# Antibody Fv variants against a cyanobacterial HMA domain

The target was an HMA (heavy-metal-associated) domain-containing protein from Cyanophyceae. The site lay across its two helices and the neighboring loops.

Target sequence: MTLKLSVPSIGCASCIETITKAIQSVDTSAIVTGDPASKSLDIDSQLSEVKIRELIAIAGHKAA

Starting Fv: VH: EVQLVQSGAEVKKPGASVKVSCKASGYTFTFSIMHWVRQAPGQGLEWIGYIFPPISYTTYRRKFQGRVTMTADTSTSTVYMELSSLRSEDTAVYYCAREDFLGGIIVGFLYWGQGTLVTVSS VL: DVQVTQSPSSLSASVGDRVTITCRSSQSIDDEYVVSSLSWYLHKPGKAPQLLIYEVSNRASGVPDRFSGSGSGTDFTLTISSLQPEDFATYYCQQIHARTSTFGQGTKVEIK

Computed backbone of the complex, before any changes:
Amino acid sequence: MTLKLSVPSIGCASCIETITKAIQSVDTSAIVTGDPASKSLDIDSQLSEVKIRELIAIAGHKAA
Amino acid sequence: EVQLVQSGAEVKKPGASVKVSCKASGYTFTFSIMHWVRQAPGQGLEWIGYIFPPISYTTYRRKFQGRVTMTADTSTSTVYMELSSLRSEDTAVYYCAREDFLGGIIVGFLYWGQGTLVTVSS
Amino acid sequence: DVQVTQSPSSLSASVGDRVTITCRSSQSIDDEYVVSSLSWYLHKPGKAPQLLIYEVSNRASGVPDRFSGSGSGTDFTLTISSLQPEDFATYYCQQIHARTSTFGQGTKVEIK
Repeated sequence: MTLKLSVPSIGCASCIETITKAIQSVDTSAIVTGDPASKSLDIDSQLSEVKIRELIAIAGHKAA
Repeated sequence: EVQLVQSGAEVKKPGASVKVSCKASGYTFTFSIMHWVRQAPGQGLEWIGYIFPPISYTTYRRKFQGRVTMTADTSTSTVYMELSSLRSEDTAVYYCAREDFLGGIIVGFLYWGQGTLVTVSS
Repeated sequence: DVQVTQSPSSLSASVGDRVTITCRSSQSIDDEYVVSSLSWYLHKPGKAPQLLIYEVSNRASGVPDRFSGSGSGTDFTLTISSLQPEDFATYYCQQIHARTSTFGQGTKVEIK
């Protein structure tokens, strides 16, 4: 499943890396692509949208 | 049954370090965030920071940055908090506490360790 | 850093009284960009703190319905509708905001 999420608080590649590591700690096959300029993430994962949003919150961010 | 068991009481001199352990059981350790909270005599609860064990991600309250280090050993389901350069005002009961998620909702700190008294005296 | 202030610092009450404790934060819970939540705890000497309320108004499992939470923005209230002997304790509010936590200074509820 592929999700596109707005995450207004991401400001750099390290934010995206932290989010990616949090998601991949649960789904090792997940692919996360982010653009700090547009404040957006593309997430291809077997996890539900609810679980993805929880993992983003663990990393300190909020998906809109 | 979720349990958090902490190491025993410590007596330290000013300038020393202390390392407190918190062993978790009864749940999947890798999906939980472990916090540390202390209470000095006659004072309120004070949050120190947390660790997310799967990636050893840590966040510390600014007051403790540079003096606190949190680590995790996933093979033993144990987290550690080390506080260095101890002062008398660091005398407190130190708690580990688990944060968990339920359907996208942050459920505060439901499970706590029994507390570890750290006494700093000259 | 987020600042969280409770009122009153202490109060005296009798069994059966309605008790109200307020919590005020420097940071609104309604932040569009970061996750924020407000919780309440009960703490007795020699015991670990006990979660009462999470996400402003949700009772934790096993918490009696005499405990209720309310509020929004920066202002929150814990209400005990009919105080029981086991409720004499210190109560703390806690805000988690952007993955950092701040506790209020506590409210001690004492027997009159």

HC and LC mark the antibody's heavy and light chains, and numbering is sequential along each chain. Structures and outcomes were computed, not measured, so every verdict on binding is a prediction from a modeled interface. Each design was compared with its parent, the best design up to that point.

## 1. HC P54L

HC P54L ranked lower than the starting design. The proline, in CDR-H2, had rested against target S25, and the leucine variant could not be docked reliably. Proline's compact ring may have helped shape the loop, though no new contacts were available to check this.

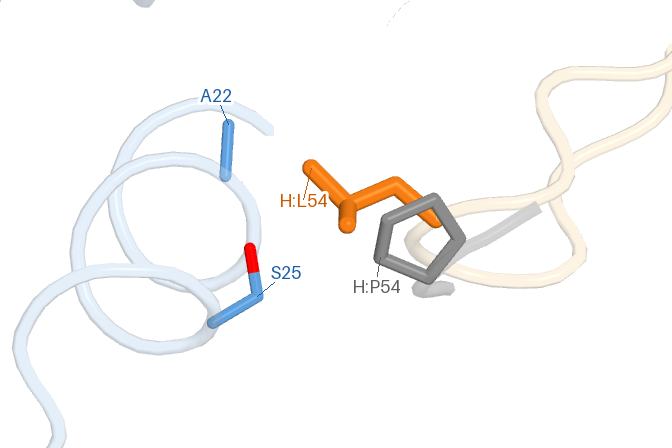
HC P54L near target A22 and S25, with the old side chain gray, the new one orange and target residues blue. These views use one predicted model apiece and draw its polar contacts as dashes; the text counts only contacts that most of the models share.

## 2. HC F52E

HC F52E scored below the parent. In CDR-H2, the phenylalanine had covered target A22 and I58, spanning the two helices. With glutamate, the model found no convincing binding mode, plausibly because this nonpolar patch offered nothing to compensate for burying a charge.

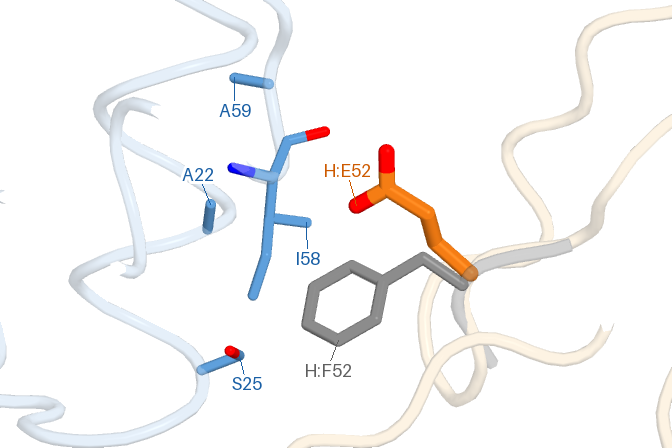
HC F52E overlaid on the parent's pose, with target A22, S25, I58 and A59.

## 3. HC F31E

HC F31E ranked far higher and became the parent. The CDR-H1 phenylalanine had leaned on target V26. Glutamate kept that contact and added a salt bridge to target K51, the likely source of the gain. The position seemed to suit a side chain with a short nonpolar stem for the valine and a negative tip for the lysine.

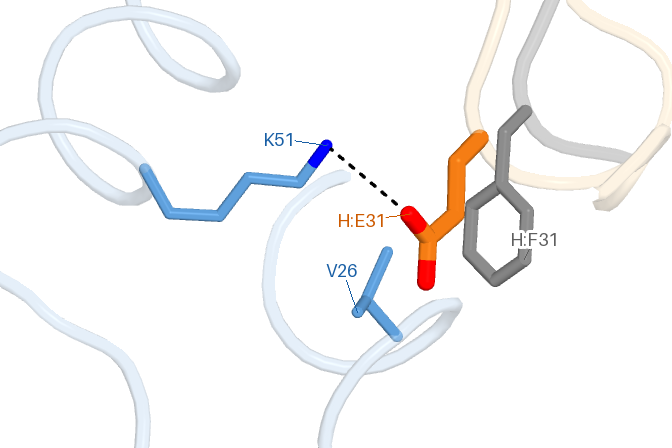
HC F31E beside target V26 and K51.

## 4. HC I33S + LC V56A

HC I33S + LC V56A ranked level with the parent, which was retained. In CDR-H1, serine only grazed target I58, where isoleucine had packed against it. Meanwhile HC Y50 gained a hydrogen bond to the backbone of target I58, and HC I55 reached target A22, perhaps offsetting the loss. LC position 56, in CDR-L2, made no lasting target contact with either side chain.

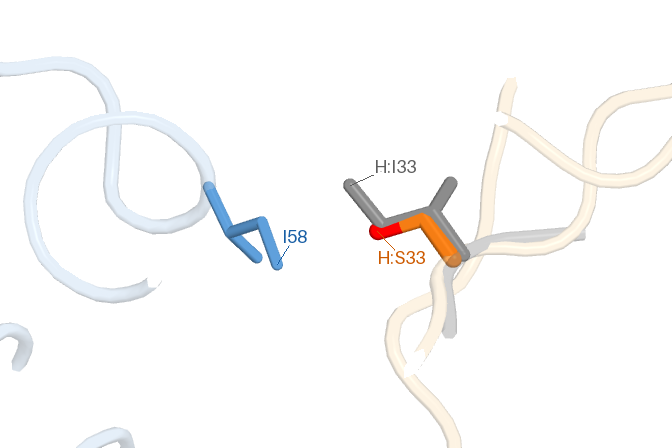
HC I33S next to target I58.

## 5. HC E99L

HC E99L was predicted to be damaging. Neither glutamate nor leucine at this CDR-H3 position engaged the target consistently, but LC R99 lost its packing against target I58. The effect was presumably indirect, and the contacts did not show how it arose.

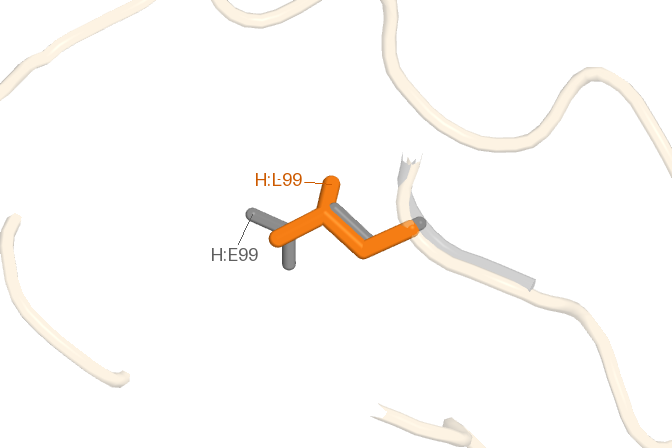
HC E99L, with no target residue close enough to be drawn.

## 6. HC I33M + HC P54L

HC I33M + HC P54L scored far below the parent. The original side chains had met target I58 and S25, respectively, and the variant gave no trustworthy complex. HC P54L had already ranked lower alone, so it probably contributed. Whether the longer methionine added a penalty could not be isolated.

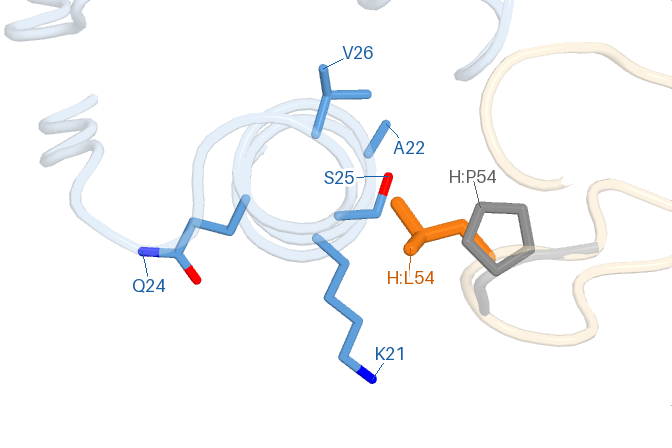
HC P54L superimposed on the parent's pose, near target K21, A22, Q24, S25 and V26.

## 7. HC I33A + HC E99L

HC I33A + HC E99L ranked higher, and both mutations were carried forward. Alanine still packed against target I58, which the new leucine now brushed. HC F52 extended its contact to target L55, HC Y50 hydrogen-bonded to the backbone of target I58, and HC E31 gained a backbone hydrogen bond with target K51. LC R99 again lost its packing on target I58.

Since HC E99L had been unfavorable alone, its effect may have depended on its surroundings. Trimming HC position 33 could have made room for the leucine and let neighboring residues settle, although alanine alone might have supplied the benefit.

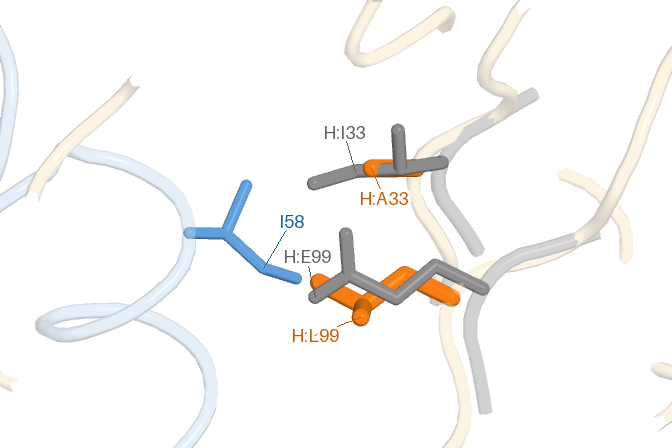
HC I33A + HC E99L around target I58.

## 8. HC F52W + HC G104A

HC F52W + HC G104A was predicted to be severely damaging. The phenylalanine had fitted against target A22, L55 and I58, while the CDR-H3 glycine made a backbone hydrogen bond to target E54. The variant could not be placed with confidence. Tryptophan may have been too bulky, or alanine may have disfavored a loop conformation open to glycine.

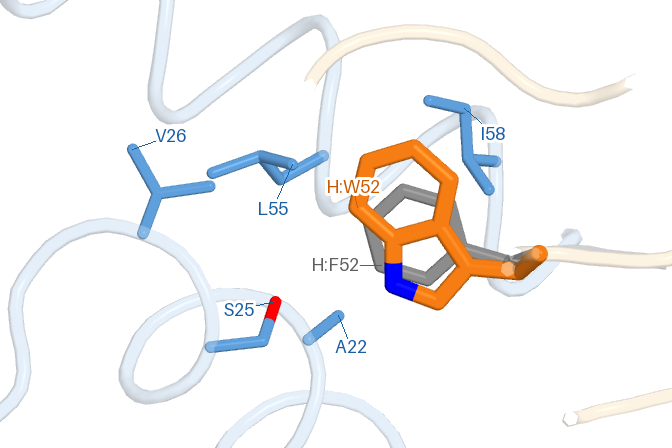
HC F52W among target A22, S25, V26, L55 and I58.

## 9. HC I55E + LC V35W

HC I55E + LC V35W ranked far lower. At HC position 55, glutamate stayed against target K21 but traded A22 for S25, and formed no salt bridge with the lysine. In CDR-L1, tryptophan met target A57 and K62, just as valine had. Lost hydrophobic packing or added bulk could have mattered, but these modest contact changes did not explain so large a drop.

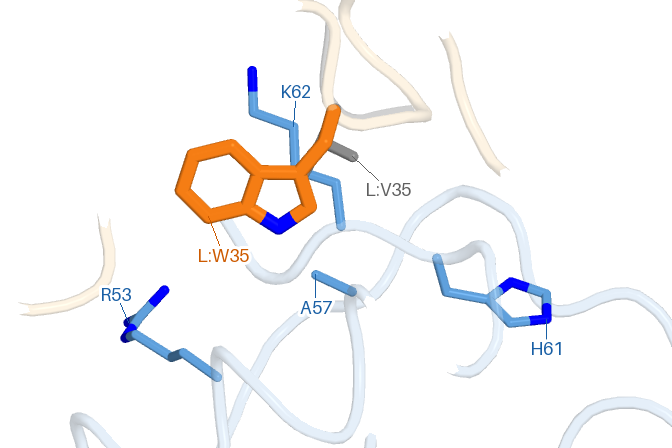
LC V35W with target R53, A57, H61 and K62.

## 10. LC Y33D + LC V34I

LC Y33D + LC V34I was predicted to be tolerated, with no real change in rank, and was not kept. The CDR-L1 tyrosine had lain against target P8 and S9 and made a backbone hydrogen bond to S9; aspartate retained only the P8 contact. LC position 34 stayed marginal, and LC V35 lost its packing on target A57 and K62. This edge of the interface seemed forgiving, though the contacts did not reveal why.

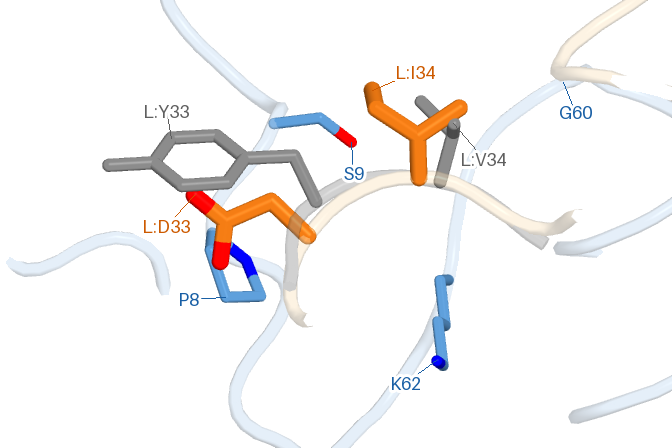
LC Y33D + LC V34I near target P8, S9, G60 and K62.

## 11. HC Y57P + HC G103Y

HC Y57P + HC G103Y scored below the parent. The CDR-H2 tyrosine had contacted target T18 and A59 and hydrogen-bonded to the A59 backbone, and proline preserved none of this. In CDR-H3, the new tyrosine only skimmed target V50 and E54, like the glycine before it. The lost CDR-H2 contacts were the likelier cause, although neither mutation was tested alone.

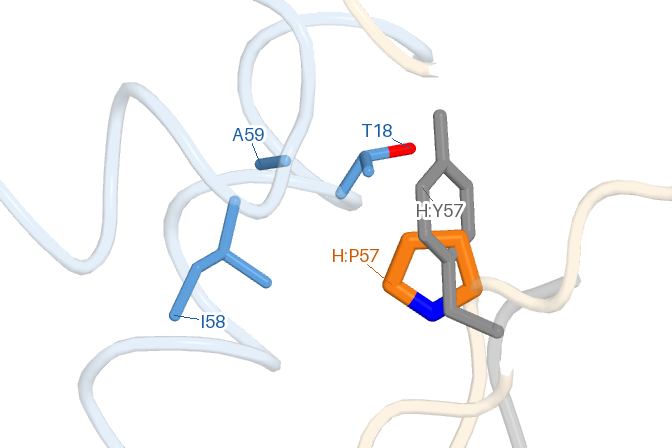
HC Y57P beside target T18, I58 and A59.

## 12. HC Y50V + LC E32F

HC Y50V + LC E32F was predicted to be advantageous and became the parent. Valine gave up the tyrosine's hydrogen bond to the backbone of target I58, and LC R99 formed one there instead. In CDR-L1, phenylalanine packed against target P8, where glutamate had only lightly met P8 and K62.

There were losses too: HC E31 no longer had its packing or backbone hydrogen bond with target K51, though the salt bridge survived, and HC Y57 lost its hydrogen bond to target A59. The arginine's new bond, the ring against proline, or both may have outweighed them.

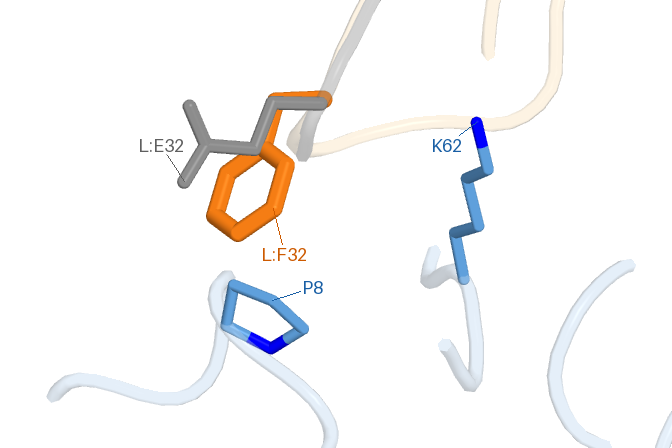
LC E32F with target P8 and K62.

## 13. HC I55T + HC F101N

HC I55T + HC F101N ranked far below the parent. Threonine made only glancing contact with target K21 and S25, where isoleucine had packed against K21 and A22. In CDR-H3, asparagine kept target E54 but lost the phenylalanine's reach to A57 and I58. HC Y57 also lost its packing, and the backbone hydrogen bond to target E54 moved from HC G104 to HC G103. New contacts with target K51 and K62 apparently could not make up for the lost nonpolar coverage.

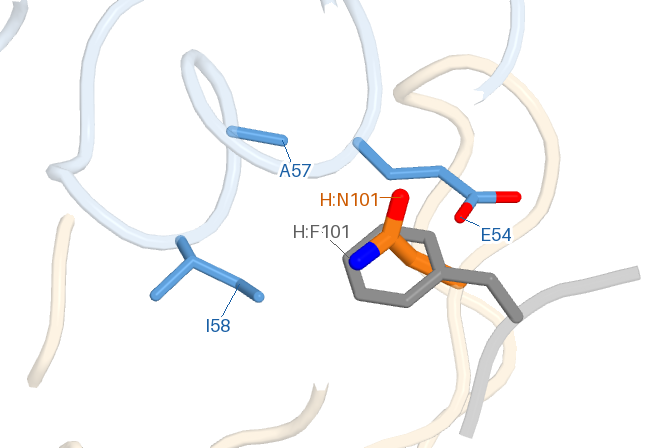
HC F101N against target E54, A57 and I58.

## 14. HC F52R + LC R99E

HC F52R + LC R99E scored far below the parent, and no dependable complex emerged. Arginine would have brought a charge to the patch formed by target A22, L55 and I58. In CDR-L3, LC R99 had lain along target A59 and G60 and hydrogen-bonded to the I58 backbone, a donor role that glutamate could not fill. Either change could have been costly.

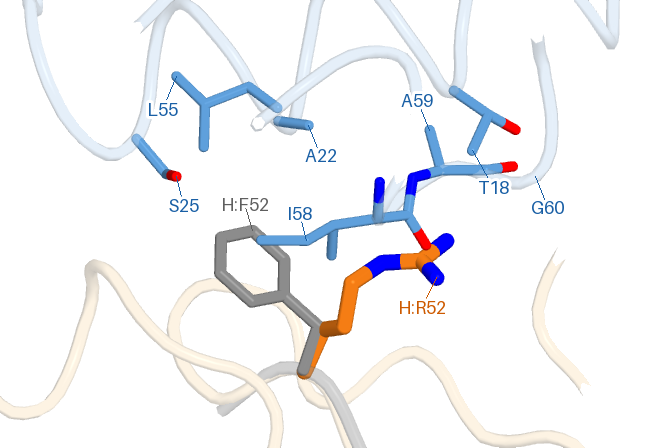
HC F52R laid onto the parent's pose, with nearby target residues including A22, L55 and I58.

## 15. HC A33S + LC F32E

HC A33S + LC F32E ranked about the same, so the parent stayed. Serine, like alanine in this parent, made only faint contact with target I58. The restored LC glutamate still rested on target P8, while HC E31 regained packing on target K51 and LC Y33 gained a backbone-to-backbone hydrogen bond with target K62. The ring at LC position 32 thus looked dispensable, suggesting, without proving, that HC Y50V mattered more in design 12.

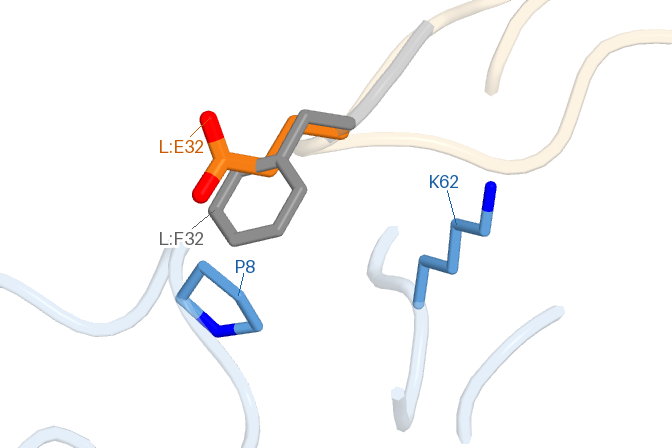
LC F32E near target P8 and K62.

## 16. HC E31Q + HC F101Y

HC E31Q + HC F101Y ranked lower. Glutamine kept target V26 and both packed against and hydrogen-bonded to target K51, but the salt bridge was gone. Tyrosine held target E54 and I58 while losing A57. Neutral hydrogen bonds may have been a poor substitute for the charge pair, or the added hydroxyl may have shifted the ring unfavorably.

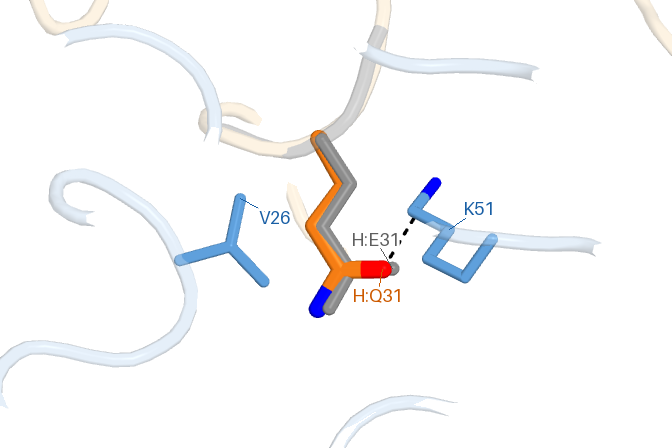
HC E31Q beside target V26 and K51.

## 17. HC P54G + LC Y33D

HC P54G + LC Y33D was predicted to be highly damaging. Glycine lost the proline's contact with target S25, and aspartate kept only the backbone hydrogen bond to target S9. HC I55 also came away from target A22, and LC F32 from target P8. Because LC Y33D had been tolerated in design 10, a loosened CDR-H2 was the stronger suspect, though the parent and accompanying mutation differed there.

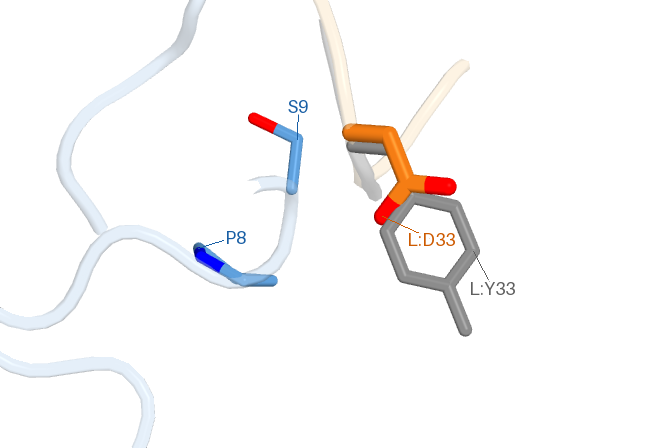
LC Y33D with target P8 and S9.

## The best design and what the predictions favor

Design 12 was the best overall and ranked far above the start. It carried HC F31E + HC I33A + HC Y50V + HC E99L + LC E32F, and its interface was modeled with confidence.

Final Fv: VH: EVQLVQSGAEVKKPGASVKVSCKASGYTFTESAMHWVRQAPGQGLEWIGVIFPPISYTTYRRKFQGRVTMTADTSTSTVYMELSSLRSEDTAVYYCARLDFLGGIIVGFLYWGQGTLVTVSS VL: DVQVTQSPSSLSASVGDRVTITCRSSQSIDDFYVVSSLSWYLHKPGKAPQLLIYEVSNRASGVPDRFSGSGSGTDFTLTISSLQPEDFATYYCQQIHARTSTFGQGTKVEIK

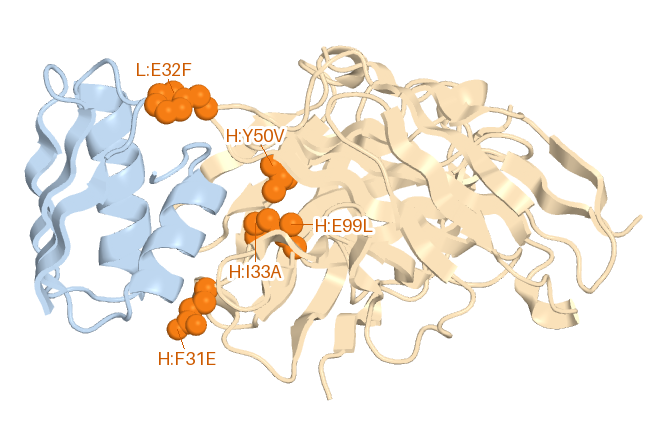
The final complex, with the target pale blue, the binder pale orange and side chains that differ from the start as orange spheres.

The predictions favored nonpolar cover across the two helices: phenylalanine at HC 52 over target A22, L55 and I58, and phenylalanine at HC 101 over target E54, A57 and I58. Around them, they favored proline at HC 54, isoleucine at HC 55 and tyrosine at HC 57. Much of this evidence came from paired mutations, leaving individual contributions uncertain.

The preferred polar contacts were glutamate at HC 31 paired with target K51, arginine at LC 99 bonded to the backbone of target I58, and the backbone of HC G104 bonded to target E54. A small residue at HC 33 suited leucine at HC 99, and valine could replace tyrosine at HC 50. LC positions 32 and 33, facing target P8, appeared more permissive.

The predictions argued against charge at HC 52, replacing HC P54, and leucine at HC 99 while HC 33 remained isoleucine. They also disfavored combinations that made HC 55 or HC 101 more polar, neutralized HC 31, or put tryptophan at HC 52 or LC 35.